# Editing a nanobody against a putative Xre family protein

The nanobody covered a largely helical surface of a putative Xre family protein from Nostocales, where hydrophobic side chains lay among charged residues and flanking loops. All structures and binding effects described here were computed, and none was measured.

Target sequence: MNFTSMIEDNQQEQEKSPLRLLREEAGLTRPQVKQIIGVSERRQADWESGKAMPSAENIASLCRLYKVSLKTMFKSLGIDVSSIPNDE

Starting nanobody: QVQLQESGGGLVQAGGSLRLSCAASGNNIFVFIFGWYRQAPGKEREFVAGILFTGRTEYADSVKGRFTISRDNAKNTVYLQMNSLKPEDTAVYYCAVLAFREGSPGRLYTYWGQGTQVTVSS

Here is the predicted structure of the unmutated complex.
């Protein structure tokens, strides 16, 4: 995935979910994520399309796997974090 | 709303250096990608350099080895260090970002700066 296509394709209204982009930037396919954290590809697709929300444990696993913060993950899942206090 | 403020453009002689900056501001912003594009008169806008929140970078072939992109996540600011400048680098340089919009989590949006002129004289 290259930056030109990410920026320019997104100009036309967001079509790809941020969660899918985080997985793709980590260099992982859905079968690979299934093998690592044990979650079916169908559930991953539902998360990435917004049809379902991962459990707290799955959110933690995705953060570790994709190497992103909880706030970034929550934003990627469509959770508004604007009023949530920062640590210190 | 993400707001972008570009700075650092100007006139420089060939072989010289210039550093561009672009600061992103807004409530609860997270900039996924910063990018620099440029547009010379009569030409289409072209990609120059980009940097992901992880630090991974990409460069157009025409600027590799001469330009360096960097970001300061604490300041939500991207920099473009331009060395060994050539007259061909003359253009309006635009900052572009891919970022979350406040009030619309789960969606990434593209924002563009107004541009800053870089002129390289021979």

Residues are numbered sequentially along each chain, not by an antibody scheme. Each variant was made from, and compared with, the best design so far, termed the reference.

## A96D+L98T

The A96D+L98T variant was predicted to associate far less readily than the reference. In CDR3, Ala96 had grazed target Ile7, and Leu98 had rested against target Met6 and Asn10. No reliable pose emerged, but added polarity plausibly suited this partly hydrophobic patch poorly.

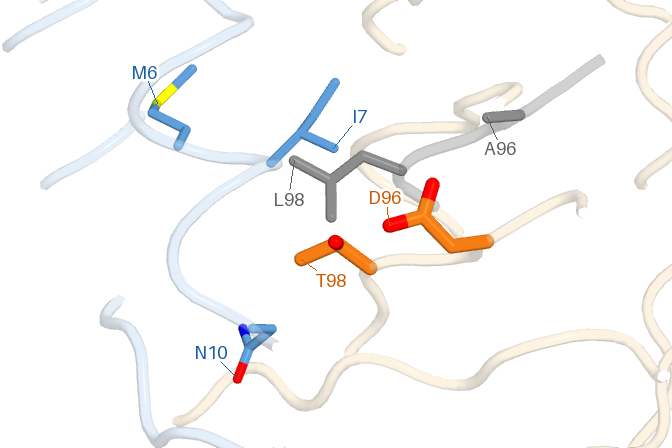
A96D+L98T near target Met6, Ile7 and Asn10, with old side chains gray, new ones orange and target residues blue. Dashes in these pictures mark polar contacts in a single prediction; some don't hold up in repeat predictions, and the text doesn't count them.

## I51L+T110Q

I51L+T110Q looked like a much worse binder in the model. Ile51 in CDR2 had only brushed target Phe3, whereas Thr110 in CDR3 had contacted target Gln11 and hydrogen-bonded to the Ile7 backbone. The longer glutamine may have missed that bond, although the variant could not be placed confidently.

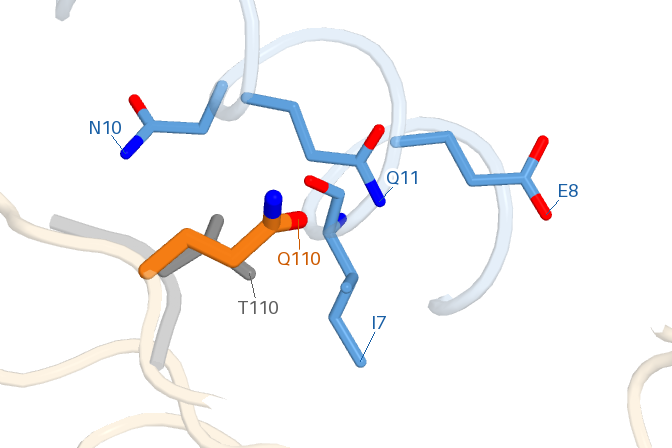
T110Q laid onto the earlier pose, near target Ile7 and Gln11.

## R107K+L108E

R107K+L108E was predicted to weaken binding. In CDR3, Arg107 had contacted target Gln14, while Leu108 had lain against target Pro18, its backbone hydrogen-bonded to Asn10. A carboxylate beside the proline ring may have been unfavorable, but no dependable pose was available to check this.

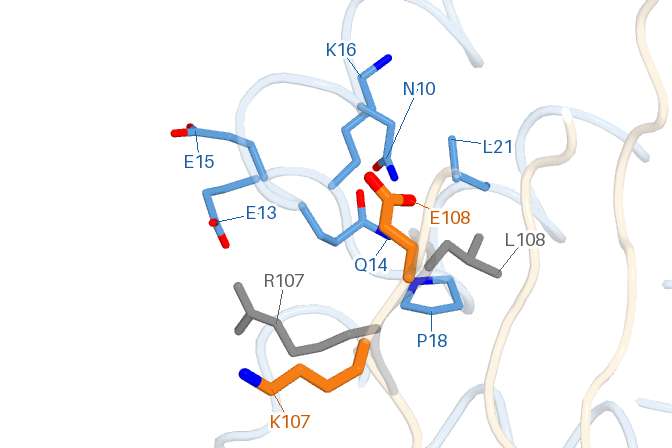
R107K+L108E laid onto the earlier pose, near target Asn10, Gln14 and Pro18.

## T54R

The T54R variant was predicted to associate more readily and became the reference. Thr54 in CDR2 had scarcely reached target Glu25. Arginine contacted target Glu25 and Ala26 and hydrogen-bonded to the Tyr66 backbone. Its reach apparently outweighed the nearby positive charge of target Lys67 and the loss of binder Arg56's salt bridge to Glu25.

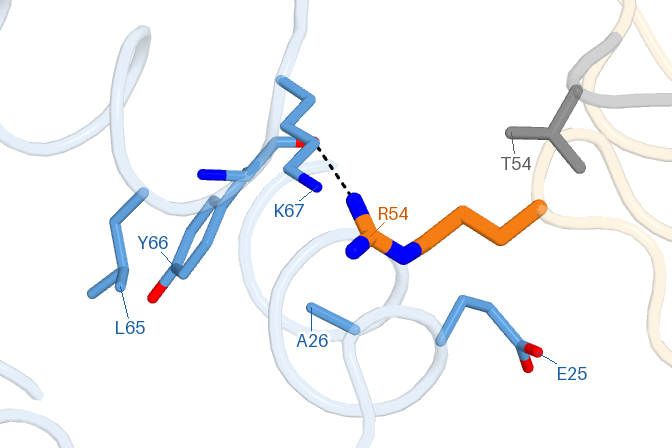
T54R with target Glu25, Ala26, Tyr66 and Lys67.

## I33A+L52I

I33A+L52I looked like a better binder in the model, and both edits were carried forward. In CDR1, Ile33 had contacted target Met6 and Ile7, whereas alanine met Phe3. In CDR2, Ile52 kept leucine's contacts with target Phe3 and Glu25. Binder Arg56 regained its salt bridge and binder Phe53 touched target Val68 again, suggesting a closer overall fit that could not be credited to either edit alone.

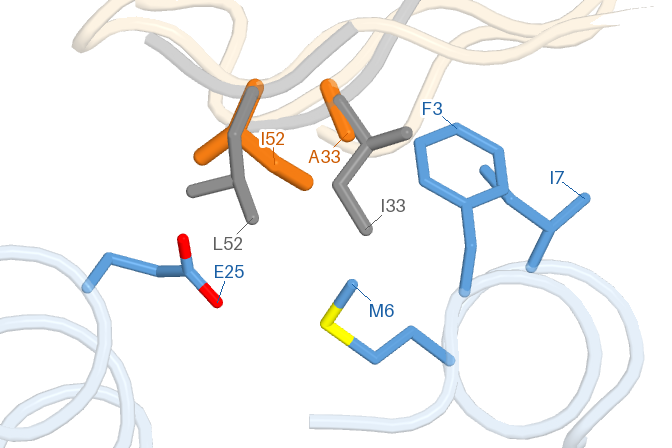
I33A+L52I with target Phe3, Met6, Ile7 and Glu25.

## F100H

F100H was predicted to weaken binding greatly. Phe100 in CDR3 had packed against target Pro18, Lys75 and Ser76. Histidine only grazed Lys75, and the pose shifted. The smaller, more polar ring probably filled this site poorly.

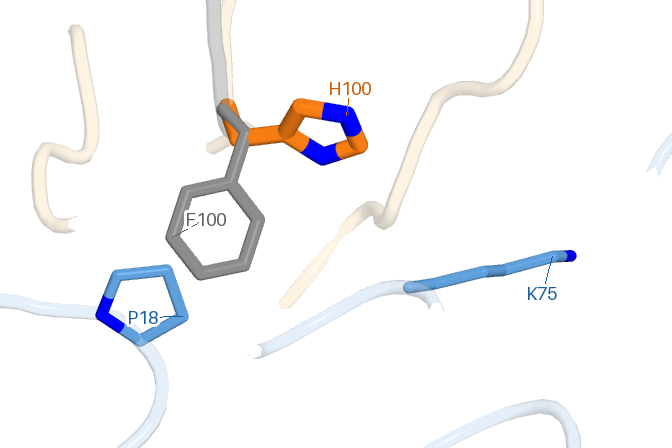
F100H near target Pro18 and Lys75, with the old binder laid onto the new pose.

## F32I+G106Y

The F32I+G106Y variant was expected to associate far less readily. In CDR1, Phe32 had covered target Leu21, Leu22 and Glu25, but isoleucine reached only Met6. In CDR3, Tyr106 exchanged glycine's backbone hydrogen bond with target Lys75 for one with Lys16, and also bonded to the target's Ser49 and Gly50 backbones. These contacts, made in a shifted pose, apparently did not compensate for those lost.

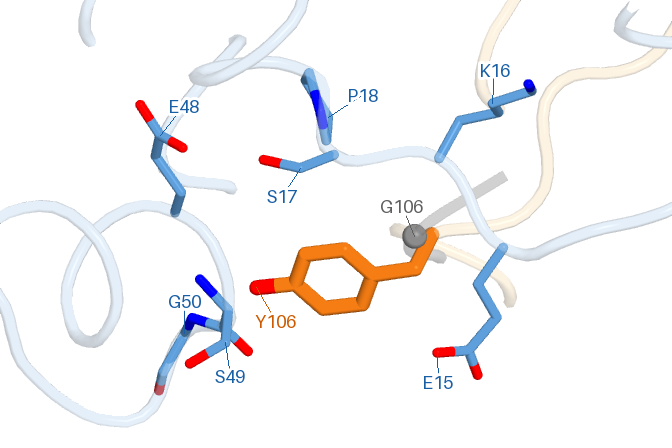
G106Y near target Lys16, Ser49 and Gly50, with the old binder laid onto the new pose.

## A96P+F100Y

A96P+F100Y looked like a much worse binder in the model. In CDR3, Pro96 met target Ile7 more fully than alanine had, and Tyr100 kept phenylalanine's contacts while hydrogen-bonding to target Ser76. These contacts did not explain the outcome. Backbone strain from proline or the cost of burying a hydroxyl may have contributed.

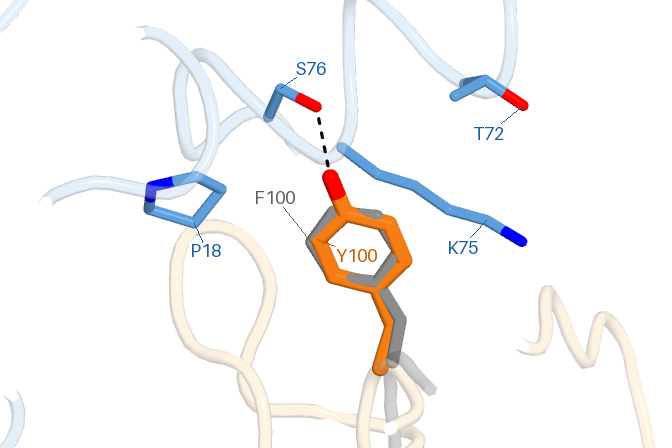
F100Y with target Pro18, Lys75 and Ser76.

## G103R

G103R was predicted to weaken binding sharply. Gly103 in CDR3 had lightly touched target Asp80. Arginine found no stable partner, and binder Glu102 lost contact with target Ser82. The loop may have needed glycine's small size or backbone freedom.

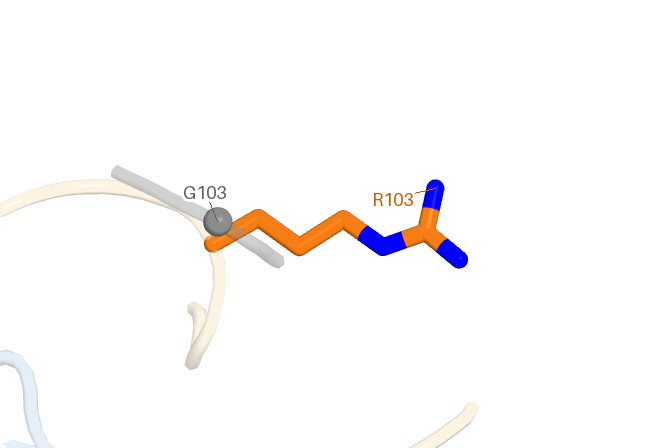
G103R, with the old binder laid onto the new pose and no target residue close enough to draw.

## P105S+L108F

The P105S+L108F variant was predicted to associate much less readily. Pro105 in CDR3 had lain against target Lys75, Gly78, Ile79 and Asp80, whereas serine made no lasting contact. Binder Phe108 retained target Pro18 and added Leu21. Lost proline packing was a plausible cause, but could not be separated from the added bulk at 108.

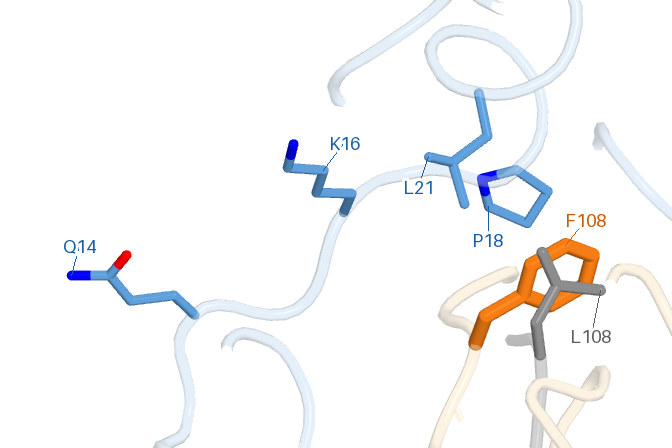
L108F with target Pro18 and Leu21.

## L108A

L108A looked like a better binder in the model and became the reference. Leu108 had packed against target Pro18, while alanine merely skimmed Asn10, Lys16, Pro18 and Leu21. In CDR1, Asn28 traded its hydrogen bond to target Lys75 for bonds to Asp80 and the Val81 backbone. Removing bulk from CDR3 may have let the loops settle more favorably.

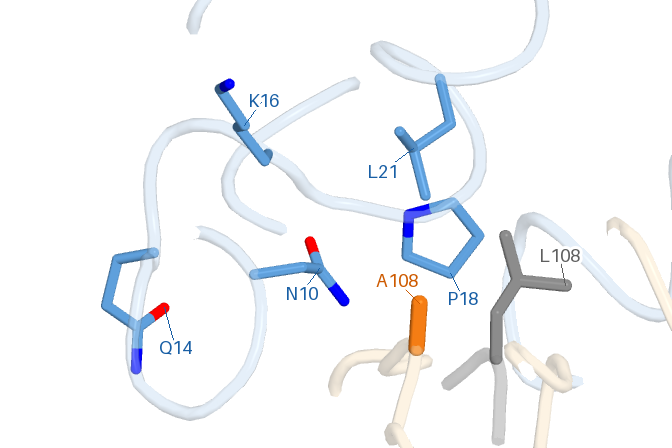
L108A with target Asn10, Lys16, Pro18 and Leu21.

## R101D+G103S

R101D+G103S was predicted to weaken binding. In CDR3, Arg101 had brushed target Lys75 and Gly78, and Gly103 had by now formed a backbone hydrogen bond with that same glycine. Neither replacement held a steady contact. This again suggested a preference for glycine at 103, although the charge reversal at 101 could also have mattered.

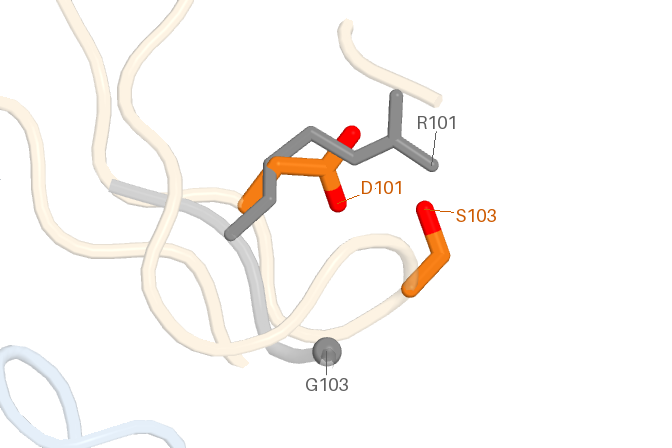
R101D+G103S, with the old binder laid onto the new pose and no target residue within drawing range.

## G50I+R101W

The G50I+R101W variant was expected to associate less readily. Gly50 in CDR2 had hardly reached target Phe3, whereas isoleucine packed against Phe3 and Ile7. Binder Trp101 kept only a glancing contact with target Lys75. Binder Asn28 lost its bonds to target Asp80 and Val81, so the added bulk may have disturbed the fit elsewhere.

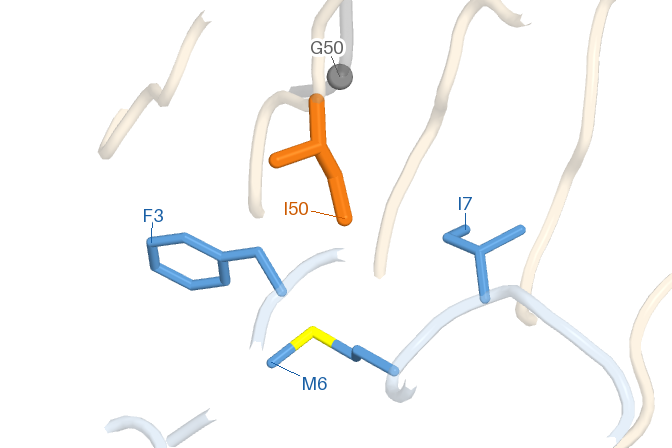
G50I with target Phe3, Met6 and Ile7.

## R107Y

R107Y looked like neither a better nor a worse binder in the model and was not retained. Arg107 in CDR3 had grazed target Pro18, while tyrosine lay against Glu15. Binder Ala108 gained a backbone hydrogen bond with target Lys16, perhaps offset by binder Leu98 losing contact with target Asn10 and Leu21.

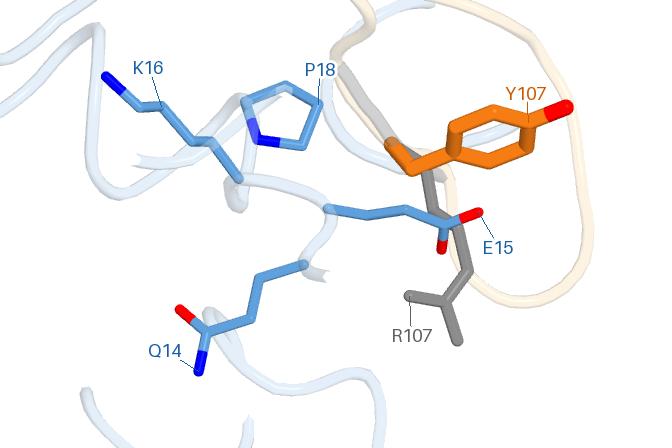
R107Y with target Glu15, Lys16 and Pro18.

## F100L

F100L was predicted to weaken binding greatly. In this reference, binder Phe100 had contacted target Pro18, Leu21, Leu22 and Ser76. Leucine only skimmed target Pro18 and Lys75, and binder Ile29 and Gly103 lost their backbone bonds to the target. Hydrophobicity alone thus seemed insufficient without the broad phenyl ring.

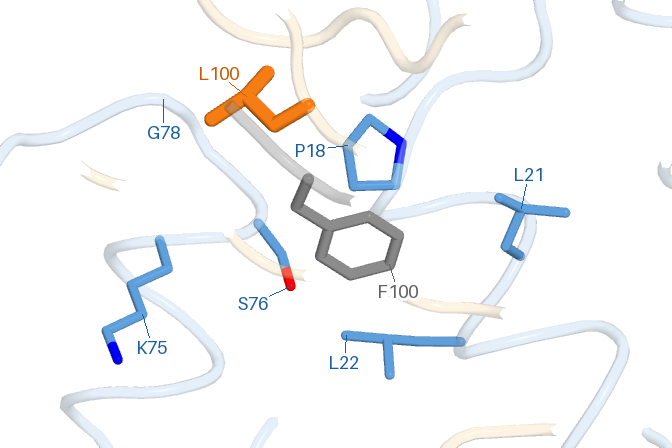
F100L with target Pro18, Leu21, Leu22, Lys75 and Ser76.

## R107W

The R107W variant was predicted to associate less readily. Tryptophan replaced arginine's faint contact with target Pro18 by packing against Glu15 and Lys16, while binder Glu58 lost contact with target Asn2. Binder Ala108 gained the same bond as in R107Y, and the contacts did not clearly explain why tryptophan fared worse.

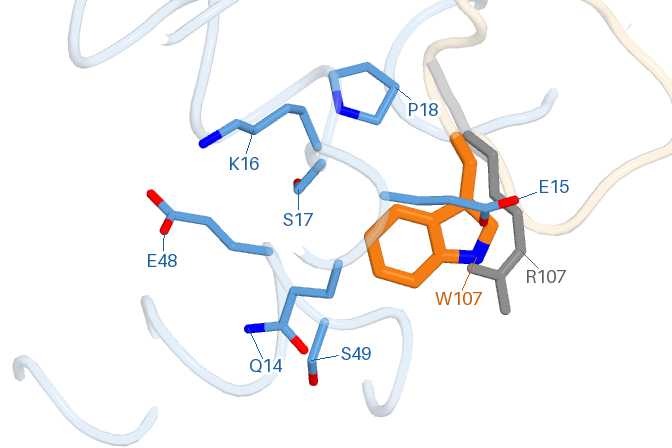
R107W with target Glu15, Lys16 and Pro18.

## I33A+L52I+T54R+L108A

The best design overall carried I33A+L52I+T54R+L108A. It was predicted to bind far better than the starting nanobody, with moderate confidence in the modelled interface.

Final nanobody: QVQLQESGGGLVQAGGSLRLSCAASGNNIFVFAFGWYRQAPGKEREFVAGIIFRGRTEYADSVKGRFTISRDNAKNTVYLQMNSLKPEDTAVYYCAVLAFREGSPGRAYTYWGQGTQVTVSS

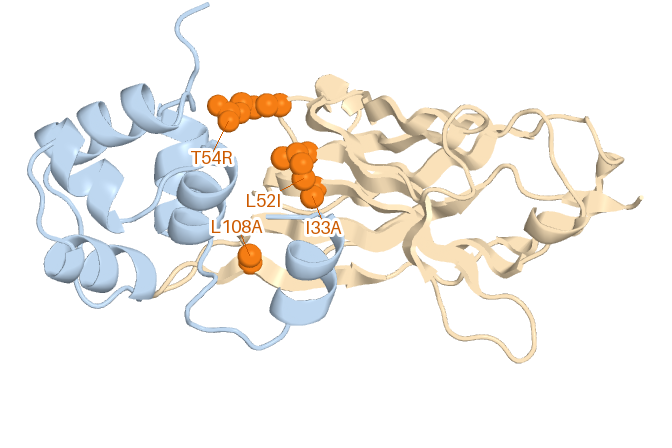
The final complex, with the target pale blue, the binder pale orange and the side chains of I33A+L52I+T54R+L108A as orange spheres.

## What the predictions favored

The predictions favored hydrophobic cover for two target patches. Binder Phe32, Phe53, Leu98 and Phe100 lay over the patch formed by target Pro18, Leu21 and Leu22, while binder Ala33, Tyr37, Phe47, Ile52 and Trp112 covered target Phe3, Met6 and Ile7. Phenylalanine at 100 had the most direct support, whereas several of the others were never varied.

Polar contacts surrounded these patches. Arginine was preferred to threonine at binder position 54, where it reached the target's Tyr66 backbone. Binder Arg56 paired with target Glu25, and binder Asn28 and Thr110 supplied hydrogen bonds.

Small residues were favored at binder positions 103 and 108, as was alanine at 33 together with isoleucine at 52. The predictions argued against replacing Phe100 or Gly103 and against tryptophan at 107. Less certainly, because the edits were paired, they disfavored polar residues at 96 and 98, added bulk at 50 and 106, and the loss of Phe32, Pro105 or Thr110.